Q: The target is FAD assembly factor SdhE.

Target sequence: MTGLILSSAELDPRRRRILFRCWHRGIREMDLILGQFAEAEIAQMDEATLDELERIMSEEDQDLVKYITGASPVPAHLQTPLFERIAACRPDFSPVTLEGLGRSE

Starting nanobody: DVQLVESGGGVVQPGGSLRLSCVASGYTDSIDVMGWYRQAPGKEREKVAHINIYGHTSYADSAKGRFTISRDESKNTVYLQMNSLRPEDTAAYYCRARNMYTNGKYWGQGTLVTVSS

The predicted pose of the binder on its target:
């Protein structure tokens, strides 16, 4: 399931749009990282935090993956508590074990 | 619903400069990232630079220090200033834009840059 349509129907239009964008990045890792983070927290974010989330979302997704995994240094404008929390929730990108990639159900 | 038109490509000697332009038209208020990619013959298309609506930039290692991406105040035109050009910069250069609501990608038709002595 790539998104939570019923959940988004209870949010104001701005939050619904942000949540949709978080789940639909087009790269599985970023969908899971941003989608799961936003689903858990977006209803409680104040406007300033929503603004910061949108700034983070305006980065190129392949760059975000590199920043989160440590493959590239995090640029100064992303060195914020919000970005650190997003990065802390990320899946492990190391090679998977014997049964291949895990599936979430 | 968004179209991108590149210009500014051409033939230049090593050490020379070129400035590429990309003009976006259509539903451009939905664009949150614009940037440049390039593809040399026989190679995969690779990032050169991008800029978002907040003015934050990112560069490939091969471009840092020589290329500068910028955007006009309308946010519909992005430029790539290419200095100290080298033969390995020879490629088709493509503008790309991202729709912030769908994350869909738009591509231009490309502009050819040839750096030869």
């Amino acid at each position: 399931m790539t998104g939570l349509i019923l959940s988004s129907a209870e949010l104001d239009p701005r939050r619904r749009r942000i949540l949709f964008r978080c789940w639909h990045r087009g790269i599985r890792e970023m969908d899971l990282i941003l989608g799961q983070f936003a689903e858990a927290e977006i209803a409680q974010m104040d406007e300033a935090t929503l603004d910061e989330l949108e700034r983070i979302m305006s980065e190129e997704d392949q760059d975000l993956v590199k920043y989160i995994t440590g493959a590239s240094p995090v640029p100064a404008h992303l060195q914020t508590p919000l970005f650190e929390r997003i990065a802390a929730c990320r899946p492990d990108f190391s090679p998977v074990t014997l049964e291949g990639l895990g599936r979430s159900e | 619903d968004v179209q991108l038109v590149e210009s500014g490509g051409g033939v230049v000697q090593p050490g020379g400069s070129l400035r590429l332009s990309c003009v976006a038209s259509g539903y451009t208020d939905s664009i949150d990232v614009m940037g440049w990619y390039r593809q040399a013959p026989g190679k995969e298309r690779e990032k050169v630079a991008h800029i978002n609506i907040y003015g934050h930039t990112s560069y490939a290692d091969s471009a840092k220090g020589r290329f500068t991406i910028s955007r006009d105040e309308s946010k519909n035109t992005v430029y790539l200033q290419m200095n100290s050009l080298r033969p390995e910069d020879t490629a088709a250069y493509y503008c790309r834009a991202r729709n912030m609501y769908t994350n869909g990608k738009y591509w231009g038709q490309g502009t050819l840059v040839t750096v030869s002595s």

A: Structures and binding changes alike are a computational model's predictions, not experimental observations.

Q: Numbering each chain sequentially, what does R96L/R98S do in the binder's CDR3? Arg96 forms a salt bridge with target Glu60. Arg98 forms one with target Asp61 and hydrogen-bonds to the backbone of Met57 and Glu59, though it lies near the target's positive Arg25.

A: It is predicted to weaken binding greatly, and the model cannot place the binder reliably. Removing two positive charges from an acidic patch is the likely cause, but their shares cannot be separated.

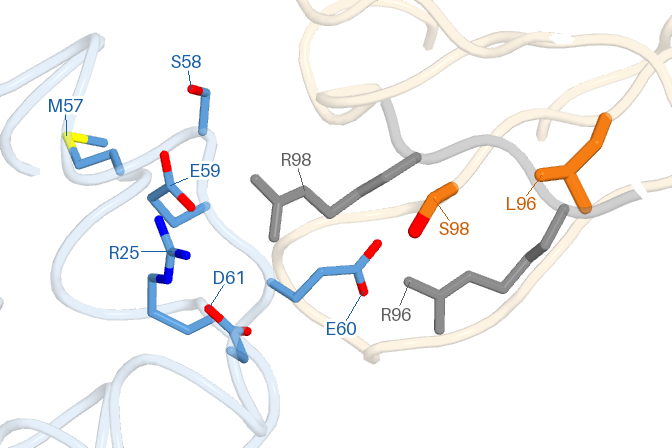
R96L/R98S near target Glu60 and Asp61, with old side chains gray, new ones orange and target residues blue. In every panel, a dashed line is a polar contact in that particular model; the text follows the consensus of the predictions, so the two can differ.

Q: What about Y54A in CDR2? The binder's Tyr54 rests against Arg55 and Ser58 on a target helix.

A: This variant is predicted to bind worse. Ala54 makes no lasting contact and the binder shifts. Its Lys47 trades target Asp63 for Glu59, its His50 moves from Glu60 to Ser58, and its His56 loses a hydrogen bond to His77, while its Tyr37 gains one to Glu60. The ring probably helps seat the binder.

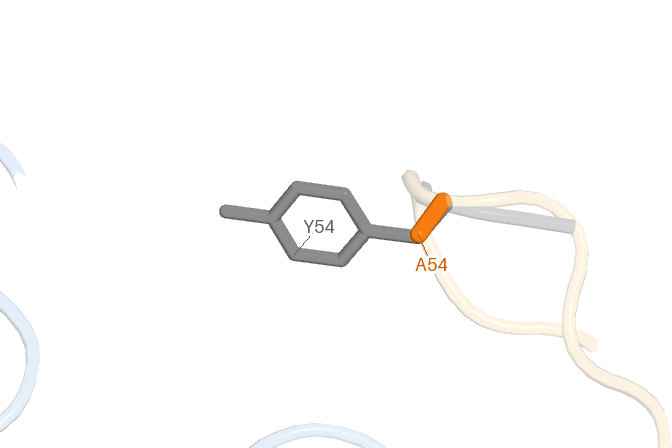
Y54A, with the old binder laid onto the new pose and no target residue close enough to draw.

Q: And Y54W, putting a larger ring against that helix?

A: Predicted binding weakens. Trp54 keeps target Arg55 but loses Ser58, and hydrogen bonds to target His77, Asp63 and the Arg21 backbone disappear elsewhere. The extra bulk may disturb the fit.

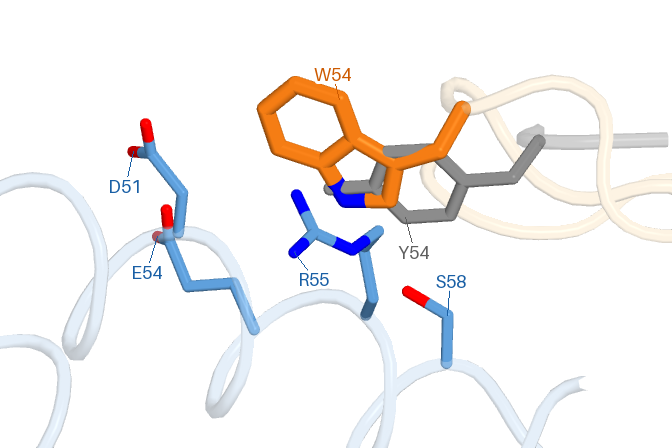
Y54W beside target Glu54, Arg55 and Ser58.

Q: R98E reverses the binder's charge between target Asp61 and Arg25. What follows?

A: The variant is predicted to bind far worse, with no dependable pose. Glutamate might suit Arg25, but it would repel Asp61 and cannot donate arginine's hydrogen bonds to the target backbone, which seem to matter more.

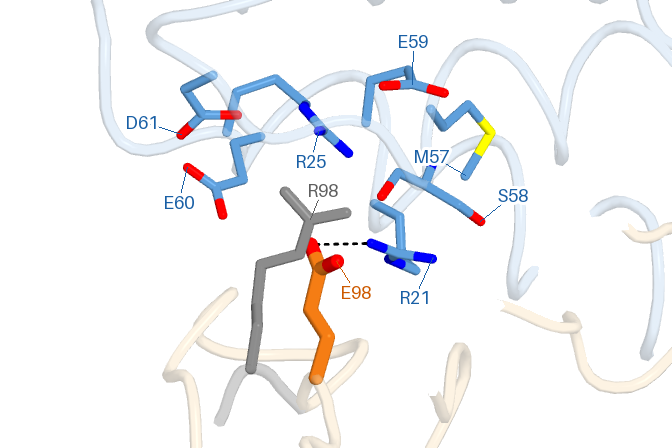
R98E among target Arg25, Met57, Glu59 and Asp61.

Q: D32S/R98L replaces that same arginine along with the binder's Asp32, a CDR1 residue salt-bridged to target Arg21. How does it fare?

A: Binding is predicted to weaken sharply, and the docking is uncertain. Neither serine nor leucine can form a salt bridge, and either loss could be responsible.

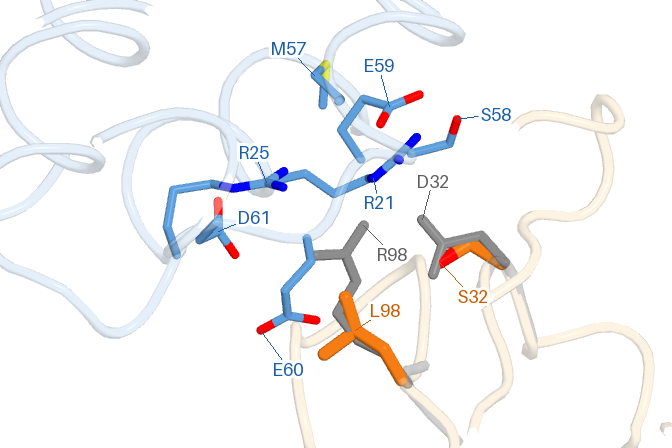
D32S/R98L laid onto the earlier design's pose, near target Arg21, Arg25 and Asp61.

Q: What if D32N alone changes the residue facing target Arg21?

A: It too is predicted to bind much worse, without a trustworthy pose. Asparagine keeps aspartate's size but drops its charge, so the carboxylate appears important, though not necessarily through that one salt bridge.

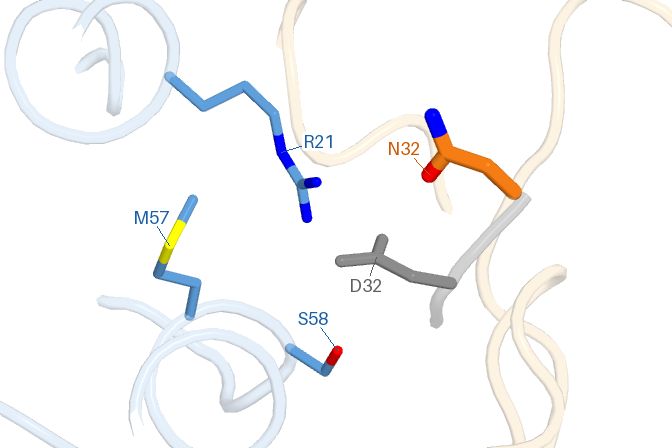
D32N near target Arg21, Met57 and Ser58.

Q: Y54F/T102I removes the hydroxyl from the ring against target Arg55 and Ser58, and changes a CDR3 threonine that only grazes target His24. What is the result?

A: A large predicted weakening, with no reliable placement. Both edits remove a hydroxyl, but there are no usable contacts to show which matters. The starting nanobody remains the best design so far.

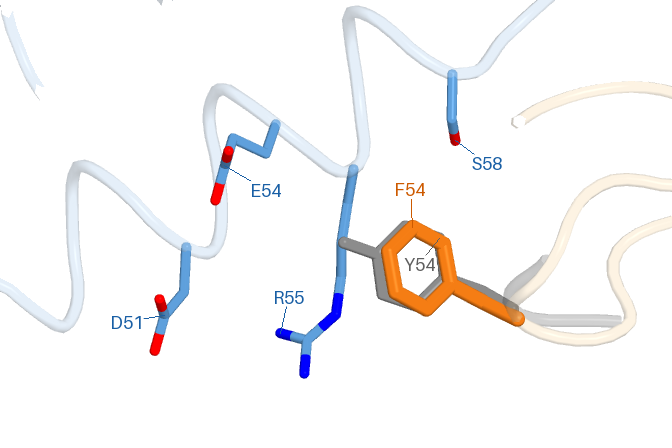
Y54F from this pair, laid onto the earlier design's pose, beside target Arg55 and Ser58.

Q: How about H56Y? The binder's His56, in CDR2, lies against target His77 and hydrogen-bonds to it.

A: This edit is predicted to strengthen binding, and it is carried forward. Tyr56 stays against His77 without the hydrogen bond, which suggests that a broader aromatic surface is worth more here than that polar link.

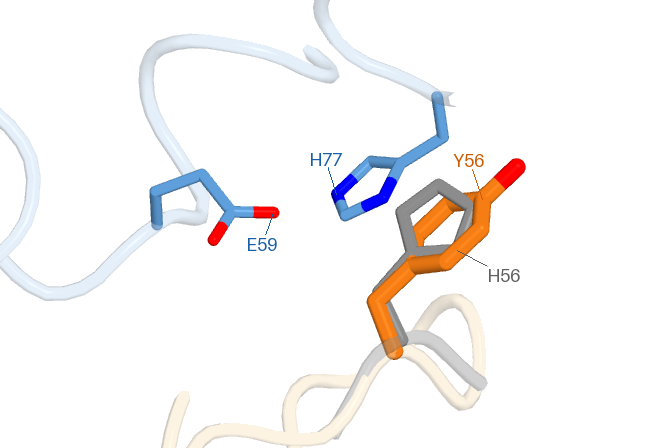
H56Y near target Glu59 and His77.

Q: On that design, Y54N/Y56K replaces both CDR2 tyrosines, one against target Arg55 and Ser58, the other against His77. What happens?

A: The pair is predicted to bind far worse, and the model settles on no clear pose. A small amide and a flexible charged chain probably cannot replace two flat rings, though the blame cannot be divided.

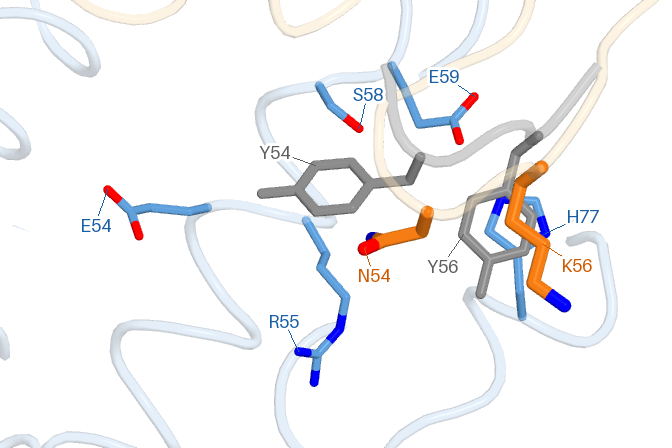
Y54N/Y56K near target Arg55, Ser58 and His77.

Q: And Y54F without a partner edit, keeping a ring against target Arg55 and Ser58?

A: It is predicted to bind worse than the best design so far. Phe54 touches both residues just as tyrosine does, so the contacts do not explain the loss. The hydroxyl may suit these polar surroundings.

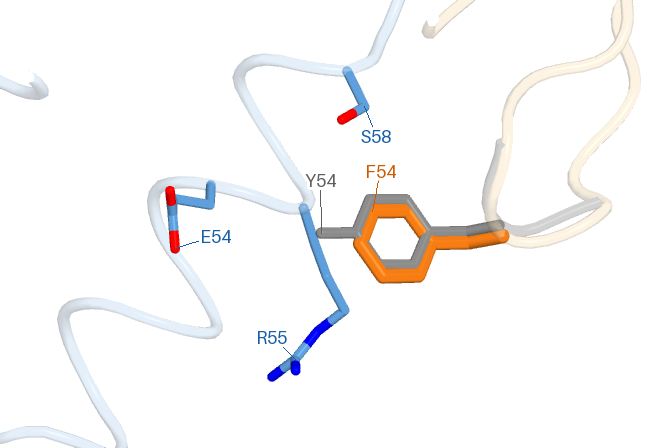
Y54F beside target Glu54, Arg55 and Ser58.

Q: Y56S/R98K shrinks the residue against target His77 and puts lysine in place of the arginine bridging to Asp61. Where does that lead?

A: To much weaker predicted binding and an unresolved pose. Lysine keeps the charge but lacks arginine's spread of hydrogen-bond donors, while serine gives up the ring. Either could account for it.

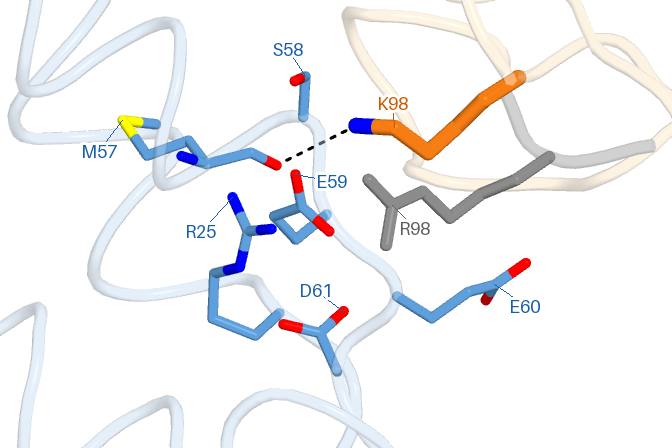
R98K from this pair, near target Met57, Glu59 and Asp61.

Q: What does V33L do in CDR1? In the best design so far, the binder's Val33 only brushes target Ser58 and Glu60.

A: The variant is predicted to bind better, so Leu33 joins Tyr56. Leucine reaches Glu60 in a target loop and sits against it, plausibly filling space that valine leaves open. The backbone of target Ser58 also gains a hydrogen bond from the binder's Arg98 and loses one from its Asn52.

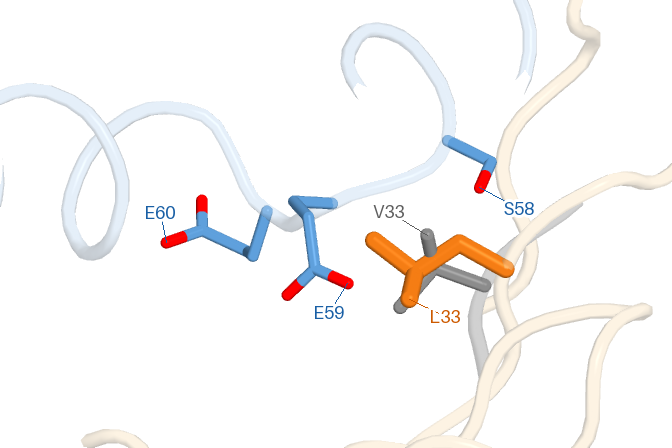
V33L near target Ser58, Glu59 and Glu60.

Q: N103Y/G104R changes two CDR3 neighbors. Asn103 now touches target Arg25 and hydrogen-bonds to its backbone, while Gly104 has no regular contact. How does it compare?

A: It is predicted to strengthen binding, and both edits are kept. Tyr103 lies against target Arg21 and Arg25 and hydrogen-bonds to Arg25, while Arg104 makes no consistent contact. Aromatic rings pair well with arginine, so tyrosine is the likelier contributor, but neither edit is tested alone.

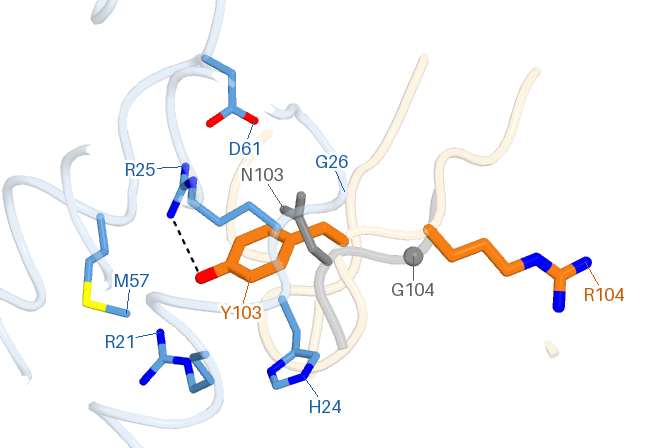
N103Y/G104R near target Arg21, His24 and Arg25.

Q: What of D32T/Y56V? By now the binder's Asp32 only skims target Met57 and Ser58, while Tyr56 still meets His77.

A: Predicted binding is far worse, and no pose is convincing. Valine offers His77 much less surface and threonine removes the carboxylate, so there are two possible causes.

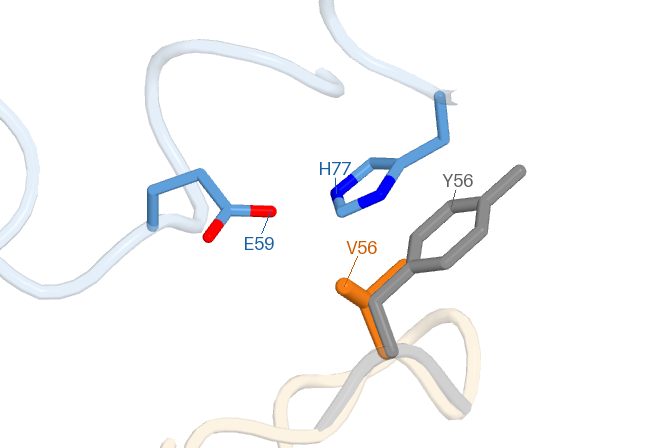
Y56V from this pair, laid onto the earlier design's pose, near target Glu59 and His77.

Q: And Y101N, at a CDR3 tyrosine in light contact with target Arg21?

A: Predicted binding is about the same, so the edit is not kept. Asn101 touches Arg21 just as lightly, and the binder's Asn52 regains its hydrogen bond to the target Ser58 backbone. This ring seems to contribute little.

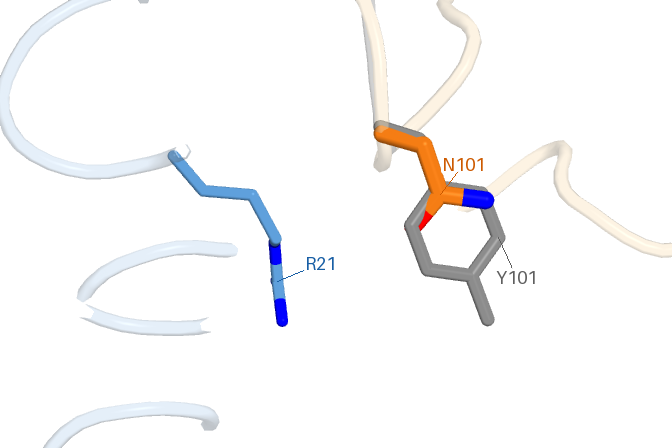
Y101N beside target Arg21.

Q: M100E/Y101D puts acids at that position and at its neighbor Met100, whose backbone hydrogen-bonds to target Arg21. What changes?

A: Predicted binding hardly moves, and the pair is dropped. Glu100 keeps the backbone bond, and both acids form salt bridges with target Arg17. Such bridges, if exposed, may only repay the cost of pulling charges away from water.

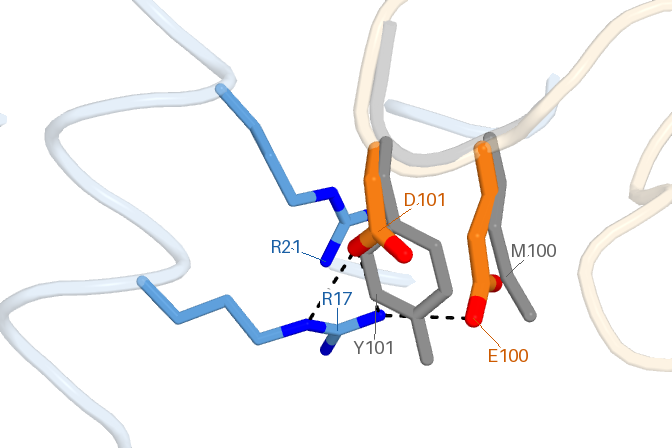
M100E/Y101D near target Arg17 and Arg21.

Q: How does T102N fare, where the binder's threonine just reaches target His24?

A: It is predicted to bind about as well and is not adopted. Asn102 has the same marginal contact, so a swap between small polar residues probably changes little here.

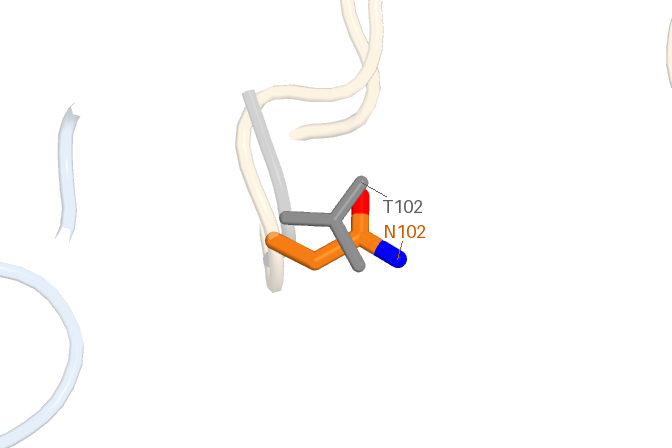
T102N, with no target residue close enough to draw.

Q: What about D32S by itself, with the binder's Asp32 only skimming target Met57 and Ser58?

A: It is predicted to weaken binding greatly, leaving the pose in doubt. Such faint contacts do not explain this. Aspartate might shape CDR1 or provide longer-range attraction to the target's arginines.

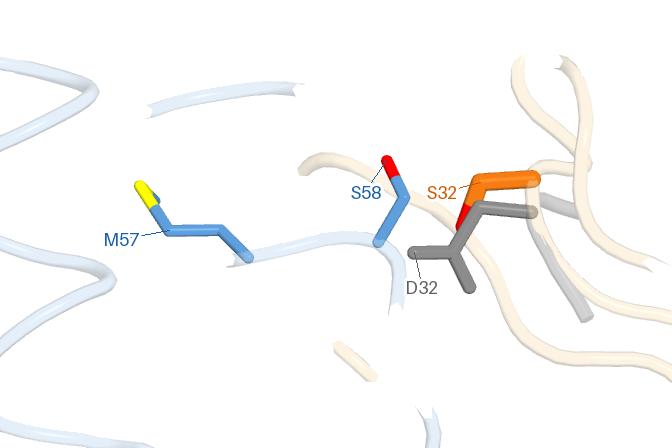
D32S near target Met57 and Ser58.

Q: And Y103W, enlarging the binder's ring against target Arg21 and Arg25?

A: Predicted binding is essentially unchanged, so tyrosine stays. Trp103 touches both arginines plus Met57, and hydrogen-bonds to the Arg21 backbone instead of Arg25. The binder's Asp32 gains a hydrogen bond to target Ser58, while its Asn52 loses one to Glu59. Gains and losses appear to cancel.

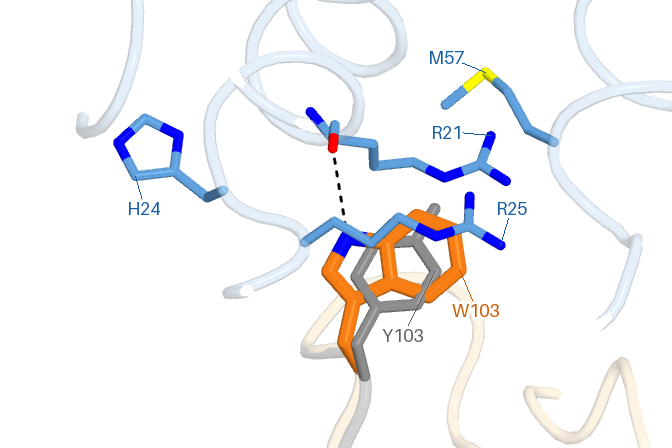
Y103W among target Arg21, His24, Arg25 and Met57.

Q: Which design is best overall?

A: The one carrying V33L/H56Y/N103Y/G104R. It is predicted to bind far better than the starting nanobody, with a confidently modelled interface.

Final sequence: DVQLVESGGGVVQPGGSLRLSCVASGYTDSIDLMGWYRQAPGKEREKVAHINIYGYTSYADSAKGRFTISRDESKNTVYLQMNSLRPEDTAAYYCRARNMYTYRKYWGQGTLVTVSS

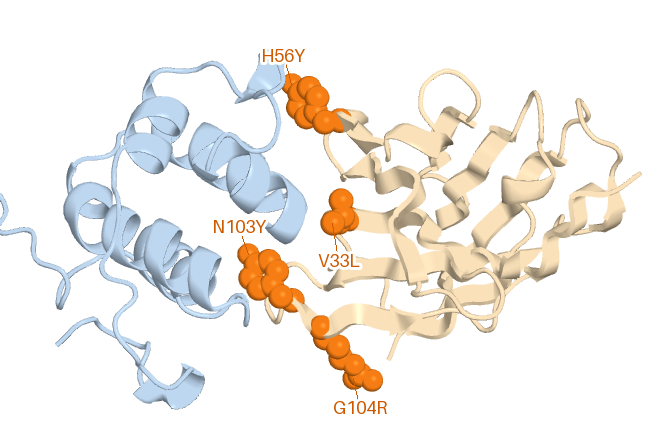
The whole final complex, with the target pale blue, the binder pale orange and side chains that differ from the start as orange spheres.

Q: What does this target want from a binder?

A: The predictions favor positive charge facing its acidic stretch: binder Arg98 at Asp61 and the nearby backbone, Arg96 at Glu60, and framework Lys47 at Asp63. Of these, only Arg98 is tested alone. Binder His50, Asn52 and Ser58 add untested contacts along the same stretch.

Around that core, they favor tyrosine at binder position 54 against target Arg55 and Ser58, tyrosine at 56 against His77, leucine at 33 against Glu60, and tyrosine or tryptophan at 103 against Arg21 and Arg25, a position tested only alongside Arg104.

They argue against replacing the binder's Arg98, Tyr54 or Asp32, however slight the aspartate's contacts look, and against losing the ring at 56, though that evidence comes from paired edits. Binder positions 100 to 102 accept the polar edits tried, but extra salt bridges to target Arg17 bring no predicted gain.